Student: The target is a lysozyme inhibitor LprI-like N-terminal domain-containing protein from Pseudomonadaceae.

Target sequence: MDYGGRIVNQLRHLPAWLTLACLPLAACAAPEPAKVDCAEAISTLEINQCAQAEVQQAEQQLEDYLSAARQRYAQDSEALTALQTAQQSWSQFRQEHCAAVYSLWREGSIRGLMHNQCMLQQTRQRTHDVWQVYLTSMDNSTPVLPEPAVEAAE

Starting minibinder: MSPKAYENYLKLLLKYHERAYGWLKKNGASGEVLAENRRIGRILKRMIRRLEAGEEPPEQEIRALIRRVLSFWFRNLSPEGIKEVFRQ

Co-folded model of the target and the binder:
């Protein structure tokens, strides 16, 4: 006496549909598109595009460290809410601060380089701050993740 | 960034750094500013030669040099200097 027929008629094709859905999503997430061959970059435009890719890599590293922090504090809703709020404020600060840097260089090809260096410095510093607060231990045990590199502390 | 990408980046910075010297000298920069420009220029050339020789310097060392160059320009180039030095 099985009540499995109550699940719904629309589910009679779900097993095949579920199999198909799992495969395409994994394939679509695999590669990061390369826009410029950075070993061959010569022009200012190409060099700036490579610097933008470096910022994207720093942003991915920040997300990896944030994910580890959220996992470590998964049972502390107050800490997670505070982290989320701080991250939103930091993201807005970075955007506005580096736009201000960009505005100082009204002319010339260097303005993109100045912006990309600002973005990179701010992002790497944030990753280090997250690591220091959330991913270290007071007893000097091994941190959850390695200490991330920062742009010089001067 | 790969070592070759850094080599190309530093060559671009050196190009503008040498233009900055000409503008600073023409516009009456102090001997101390001109000497610092030349010092930074020598450090740039040395790092470029290391990269051309196939060395892989620590990325932090290269980035510190980039920041020093950009900081020097920010401190010492007027808006007119920025316009002339970076025109193109």
């Amino acid at each position: 006496m099985d009540y499995g027929g109550r699940i719904v008629n629309q589910l009679r094709h779900l097993p095949a549909w579920l199999t198909l859905a799992c495969l395409p999503l994994a394939a679509c997430a695999a590669p990061e598109p390369a826009k410029v061959d950075c070993a061959e970059a010569i022009s200012t435009l190409e060099i700036n595009q490579c610097a933008q890719a470096e910022v994207q890599q720093a942003e991915q590293q920040l997300e990896d460290y944030l994910s580890a922090a959220r996992q470590r504090y998964a049972q502390d809703s107050e800490a997670l809410t505070a982290l989320q709020t701080a991250q939103q404020s930091w993201s807005q600060f970075r955007q506005e601060h580096c736009a201000a840097v960009y505005s100082l260089w009204r002319e010339g090809s260097i303005r993109g380089l100045m912006h990309n260096q600002c973005m990179l410095q701010q992002t790497r510093q944030r990753t280090h701050d997250v690591w220091q607060v959330y991913l270290t231990s007071m007893d000097n045990s091994t941190p959850v993740l390695p200490e991330p590199a920062v742009e010089a502390a001067e | 960034m790969s070592p070759k990408a850094y080599e190309n980046y530093l060559k671009l910075l050196l190009k503008y750094h040498e233009r900055a010297y000409g503008w600073l000298k023409k516009n009456g920069a102090s001997g101390e500013v001109l000497a610092e420009n030349r010092r930074i220029g020598r450090i740039l050339k040395r790092m470029i030669r290391r990269l051309e020789a196939g060395e892989e310097p620590p990325e932090q060392e290269i980035r510190a040099l980039i920041r020093r160059v950009l900081s020097f320009w920010f401190r010492n180039l007027s808006p007119e200097g920025i316009k002339e030095v970076f025109r193109q």

Tutor: All structures and binding outcomes here are computed rather than measured.

Student: Is the binder mutant with Tyr6Arg and Asn8Leu predicted to bind more strongly than the start?

Tutor: No, it is predicted to bind more weakly. Binder Tyr6 hydrogen-bonds to target Glu54, and binder Asn8 to the backbone of target Ala41, a bond leucine's side chain cannot make. The mutant cannot be placed reliably, so its contacts are unknown. The start remains the current lead.

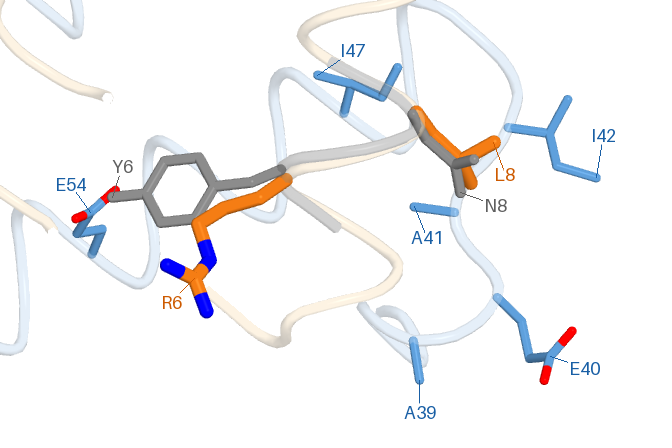
Tyr6Arg and Asn8Leu overlaid on the starting pose near target Ala41 and Glu54, with old side chains gray, new ones orange and target residues blue. Dashes in these pictures mark polar contacts in a single prediction; the discussion ignores those that don't recur across predictions.

Student: Would Tyr9Leu with Tyr16Thr bind less well than the current lead?

Tutor: Yes, less well, by prediction. Binder Tyr9 rests against target Ile47 and Leu113, while binder Tyr16 hydrogen-bonds to target Ser109. Shorter side chains may not reach these partners, though no dependable structure confirms that.

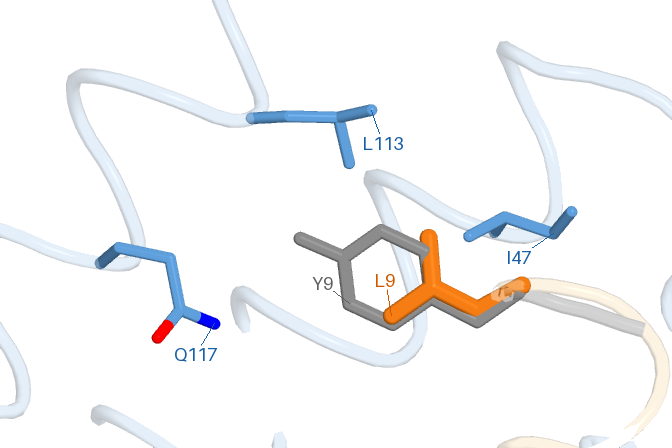
Tyr9Leu overlaid on the starting pose, with target Ile47 and Leu113.

Student: Is it a worse binder after Gln60Met and Lys83Met?

Tutor: Yes, it is modelled as worse. Binder Gln60 and Lys83 only graze target Ala149 and Glu107, respectively, and the mutant's placement is uncertain, so the contacts don't explain this.

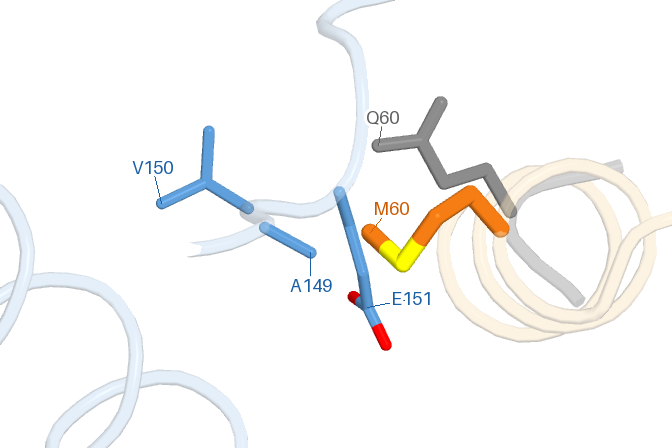
Gln60Met beside target Ala149, Val150 and Glu151.

Student: If built, would Leu12Val with Arg63Lys beat the current lead?

Tutor: Probably not; it is expected to fall short. Binder Leu12 lies against target Ile47, and binder Arg63 forms a salt bridge with target Glu54. Both swaps keep the chemical class but shorten the side chain, so reach may matter, although the new contacts are unresolved.

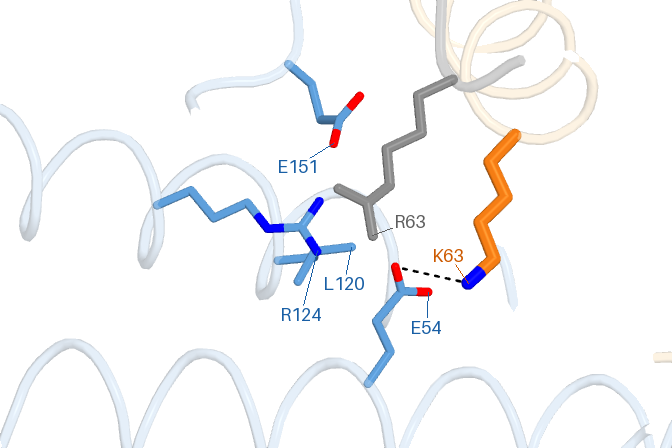
Arg63Lys among target Glu54, Arg124 and Glu151.

Student: Is Tyr9Phe with Gln60Leu predicted to bind more strongly?

Tutor: No, the prediction is weaker binding, with no trustworthy pose. Phenylalanine keeps the ring that meets target Ile47 and Leu113 but lacks the hydroxyl, while leucine makes a polar edge position greasy. Either swap could be responsible.

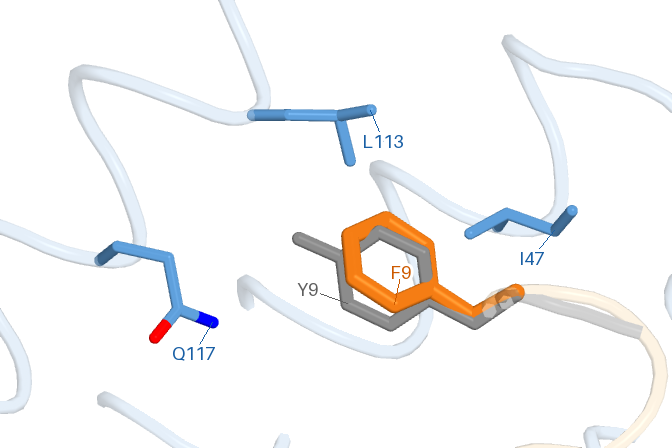
Tyr9Phe overlaid on the starting pose, with target Ile47, Leu113 and Gln117.

Student: Would Leu12Tyr with Arg63His bind less well?

Tutor: Yes, its computed binding is weaker. Tyrosine may crowd target Ile47, and histidine, shorter than arginine and mostly neutral, is a poor salt-bridge partner for target Glu54. Without a reliable pose, both are inferences.

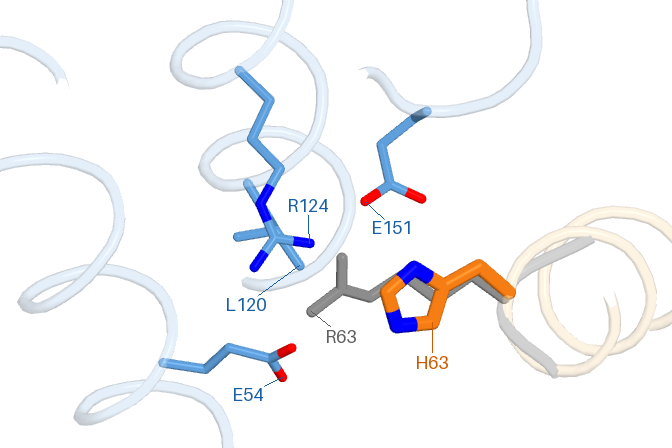
Arg63His overlaid on the starting pose, with target Glu54 and Glu151.

Student: Is the binder worse after Glu59Tyr and Lys83Met?

Tutor: Yes, it is predicted to bind worse. Binder Glu59 sits near the like-charged target Glu54, so removing its charge might seem helpful, and binder Lys83 hardly meets the target. Those contacts don't account for the result, and the new ones are unknown.

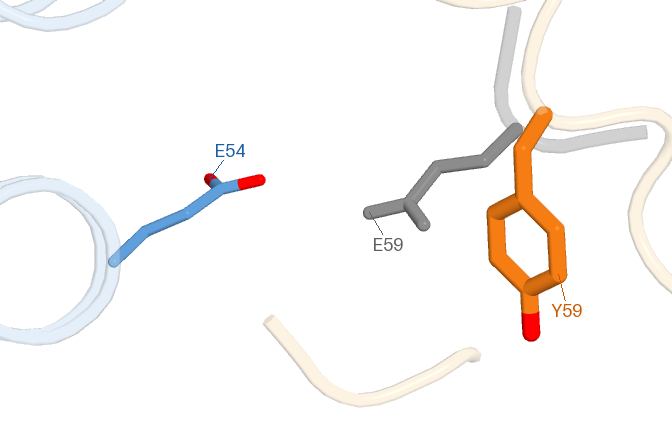
Glu59Tyr overlaid on the starting pose, with target Glu54.

Student: Would a mutant built with Leu12Lys and Gln60Val beat the current lead?

Tutor: Probably not; it falls short in the predictions and has no clear placement. Lysine puts a charge where binder Leu12 meets the hydrophobic target Ile47, a plausible cost, though the valine may contribute.

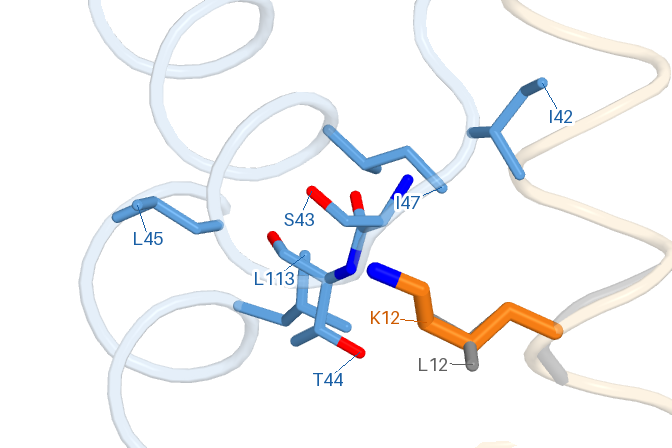
Leu12Lys overlaid on the starting pose, with target Thr44 and Ile47.

Student: Is Leu12Arg with Ile82Val predicted to strengthen binding?

Tutor: No, it is predicted to weaken it. Arginine again brings charge toward target Ile47, and valine trims binder Ile82 where it leans on target Trp105. Both could erode hydrophobic packing, but the mutant's geometry is uncertain.

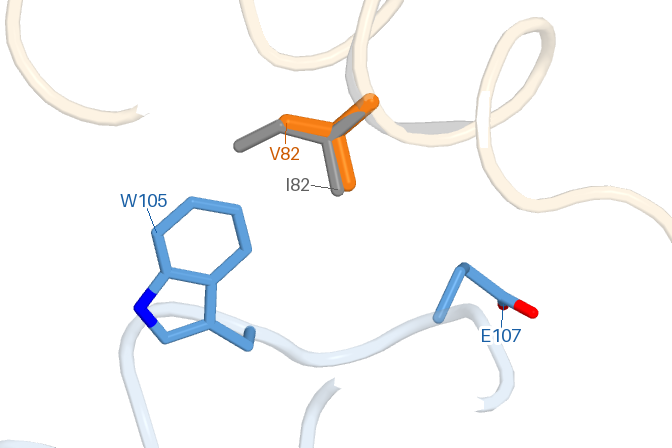
Ile82Val overlaid on the starting pose, with target Trp105 and Glu107.

Student: Would Arg67Ala with Trp73Arg bind less well?

Tutor: Yes, less well, as modelled. Binder Arg67 forms salt bridges with target Glu151 and Glu154, and binder Trp73 nestles against target Trp105 and Ile110. No convincing pose emerges, but alanine cannot pair with acids, and arginine probably suits that hydrophobic patch poorly.

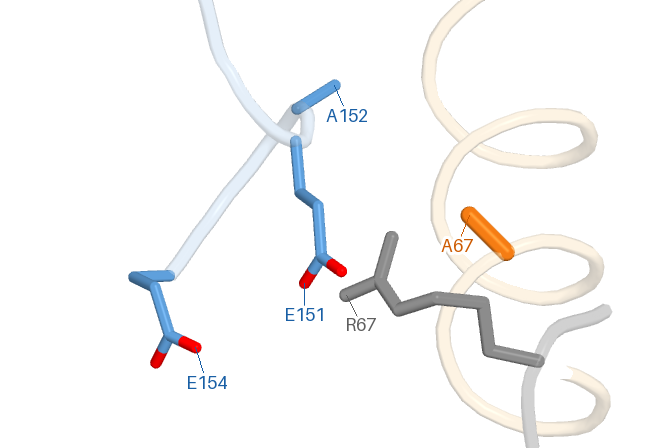
Arg67Ala beside target Glu151, Ala152 and Glu154.

Student: Is it a worse binder after Tyr16Ile and Leu70Lys?

Tutor: Yes, it is predicted to be worse, so the start is still the current lead. Isoleucine lacks the hydroxyl that bonds to target Ser109, and lysine adds charge where binder Leu70 meets target Met114 and Gln117. Either may hurt; the new arrangement is unclear.

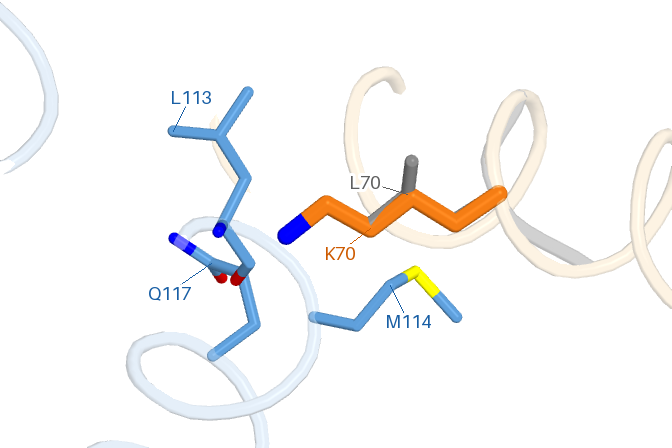
Leu70Lys overlaid on the starting pose, with target Met114 and Gln117.

Student: If built, would Leu70Met with Ser71His beat the current lead?

Tutor: Most likely, yes: its predicted binding is far better. Binder Met70 keeps leucine's contacts with target Met114 and Gln117 and also reaches target Leu113, suggesting that a long, flexible, uncharged side chain fits this helix face. Elsewhere, binder Arg63 gains a hydrogen bond to target Gln117, and binder Gln88 settles against target Ser109. Binder position 71 makes no lasting target contact before or after, but the swaps come together, so neither earns sole credit. Both carry forward in the current lead.

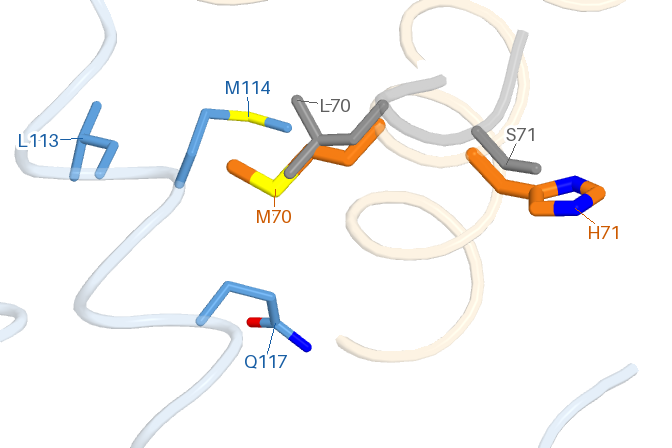
Leu70Met and Ser71His, with target Leu113, Met114 and Gln117.

Student: Is adding Arg67Asn and Gln88Asp predicted to give stronger binding?

Tutor: Yes, this mutant is predicted to bind more strongly. Binder Asn67 gives up arginine's salt bridge and packing, but hydrogen-bonds to target Gln117 and Glu151 and keeps the bond to the backbone of target Ala152. A compact amide, both donor and acceptor, may suit that polar cluster. Binder Asp88 stays against target Ser109 and adds a hydrogen bond to it, while binder Tyr6 now presses against target Glu54. Either swap could supply the gain, and both join the current lead.

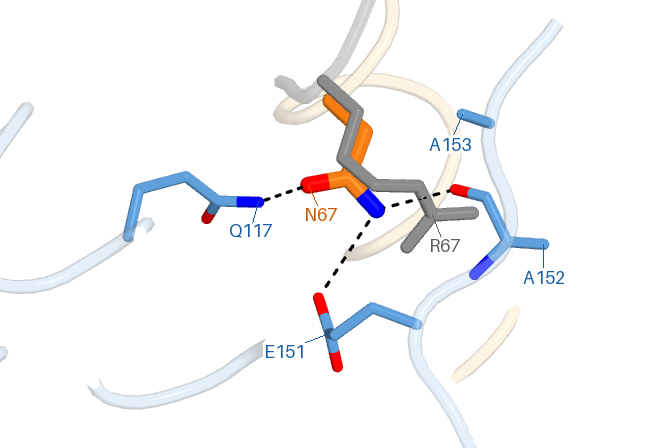
Arg67Asn among target Gln117, Glu151 and Ala152.

Student: Would Tyr16Ser with Arg63Asn bind less well than that lead?

Tutor: Yes, far less well in the predictions. Binder Tyr16 hydrogen-bonds to target Thr44 and Ser109 and touches target Ile110; serine holds none of these. Binder Asn63 keeps the bond to target Gln117 but loses arginine's salt bridges to target Glu54 and Glu151 and its packing against target Leu120. Binder Tyr6, Asn8 and Asn67 also lose contacts, and new packing elsewhere apparently cannot compensate. Both replacements seem too short, and neither is kept.

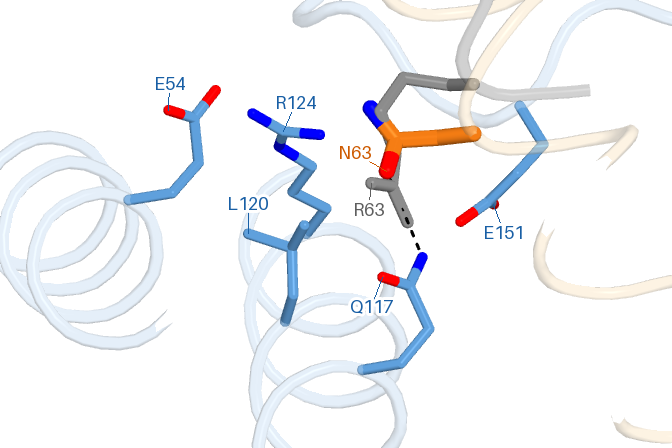
Arg63Asn among target Glu54, Gln117, Leu120 and Glu151.

Student: Is the binder worse after Gln60Met and Phe86Val?

Tutor: Yes, it is computed to bind far worse. Binder Phe86 lies against target Trp105, Gly108 and Ile110, while its backbone hydrogen-bonds with target Ser109. Valine touches target Trp105, Glu107 and Gly108 but loses Ile110 and those bonds, so the ring may help seat the backbone. Binder Met60 gains contact with target Val150 and Glu151, yet cannot be cleared of blame, and binder Ala5, Tyr6 and Asn8 lose contacts. The current lead stands.

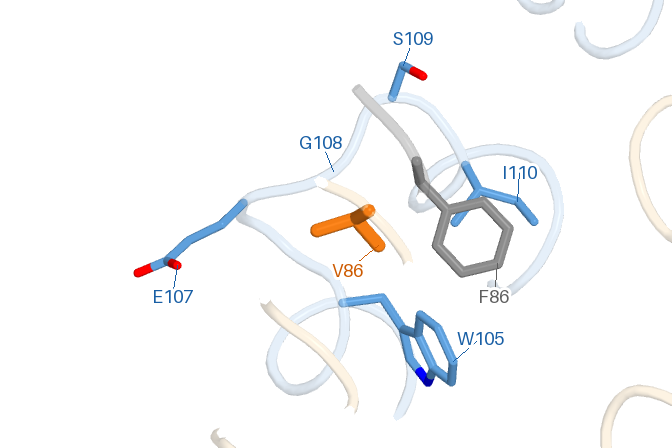
Phe86Val beside target Trp105, Gly108, Ser109 and Ile110.

Student: Which design is best overall?

Tutor: The one carrying Arg67Asn, Leu70Met, Ser71His and Gln88Asp. It is predicted to bind far better than the start, with a confidently modelled interface.

Its sequence: MSPKAYENYLKLLLKYHERAYGWLKKNGASGEVLAENRRIGRILKRMIRRLEAGEEPPEQEIRALINRVMHFWFRNLSPEGIKEVFRD

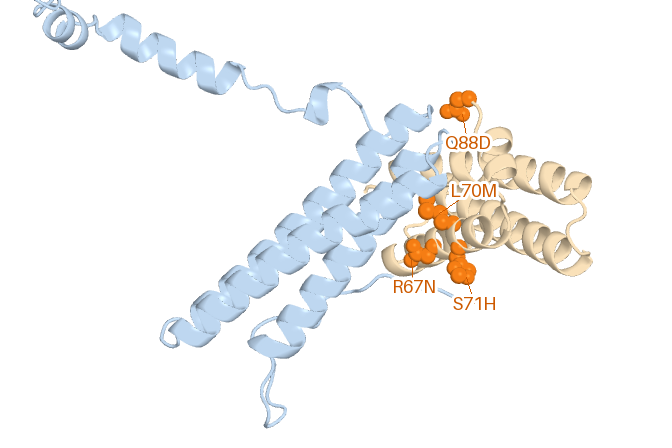
The final complex, with the target pale blue, the binder pale orange and side chains that differ from the start as orange spheres.

Student: What does this target want from a binder?

Tutor: The predictions favor hydrophobic packing: binder Tyr9 and Leu12 on target Ile47, a flexible binder Met70 on target Leu113 and Met114, and bulky binder Trp73, Phe74, Ile82 and Phe86 around target Trp105.

They also favor polar groups of suitable reach. Binder Tyr6 and Asn8 bond to target Glu54 and the backbone around target Ala41, respectively. The long, positive binder Arg63 spans target Glu54 and Glu151, and the amide of binder Asn67 links target Gln117 and Glu151. Binder Tyr16, Asp88 and the Phe86 backbone all engage target Ser109.

Because every swap is paired, single-position lessons are tentative. Still, the predictions argue against shrinking binder positions 16, 63 or 86, putting charge at 12, 70 or 73, or making peripheral positions 60 and 83 greasy.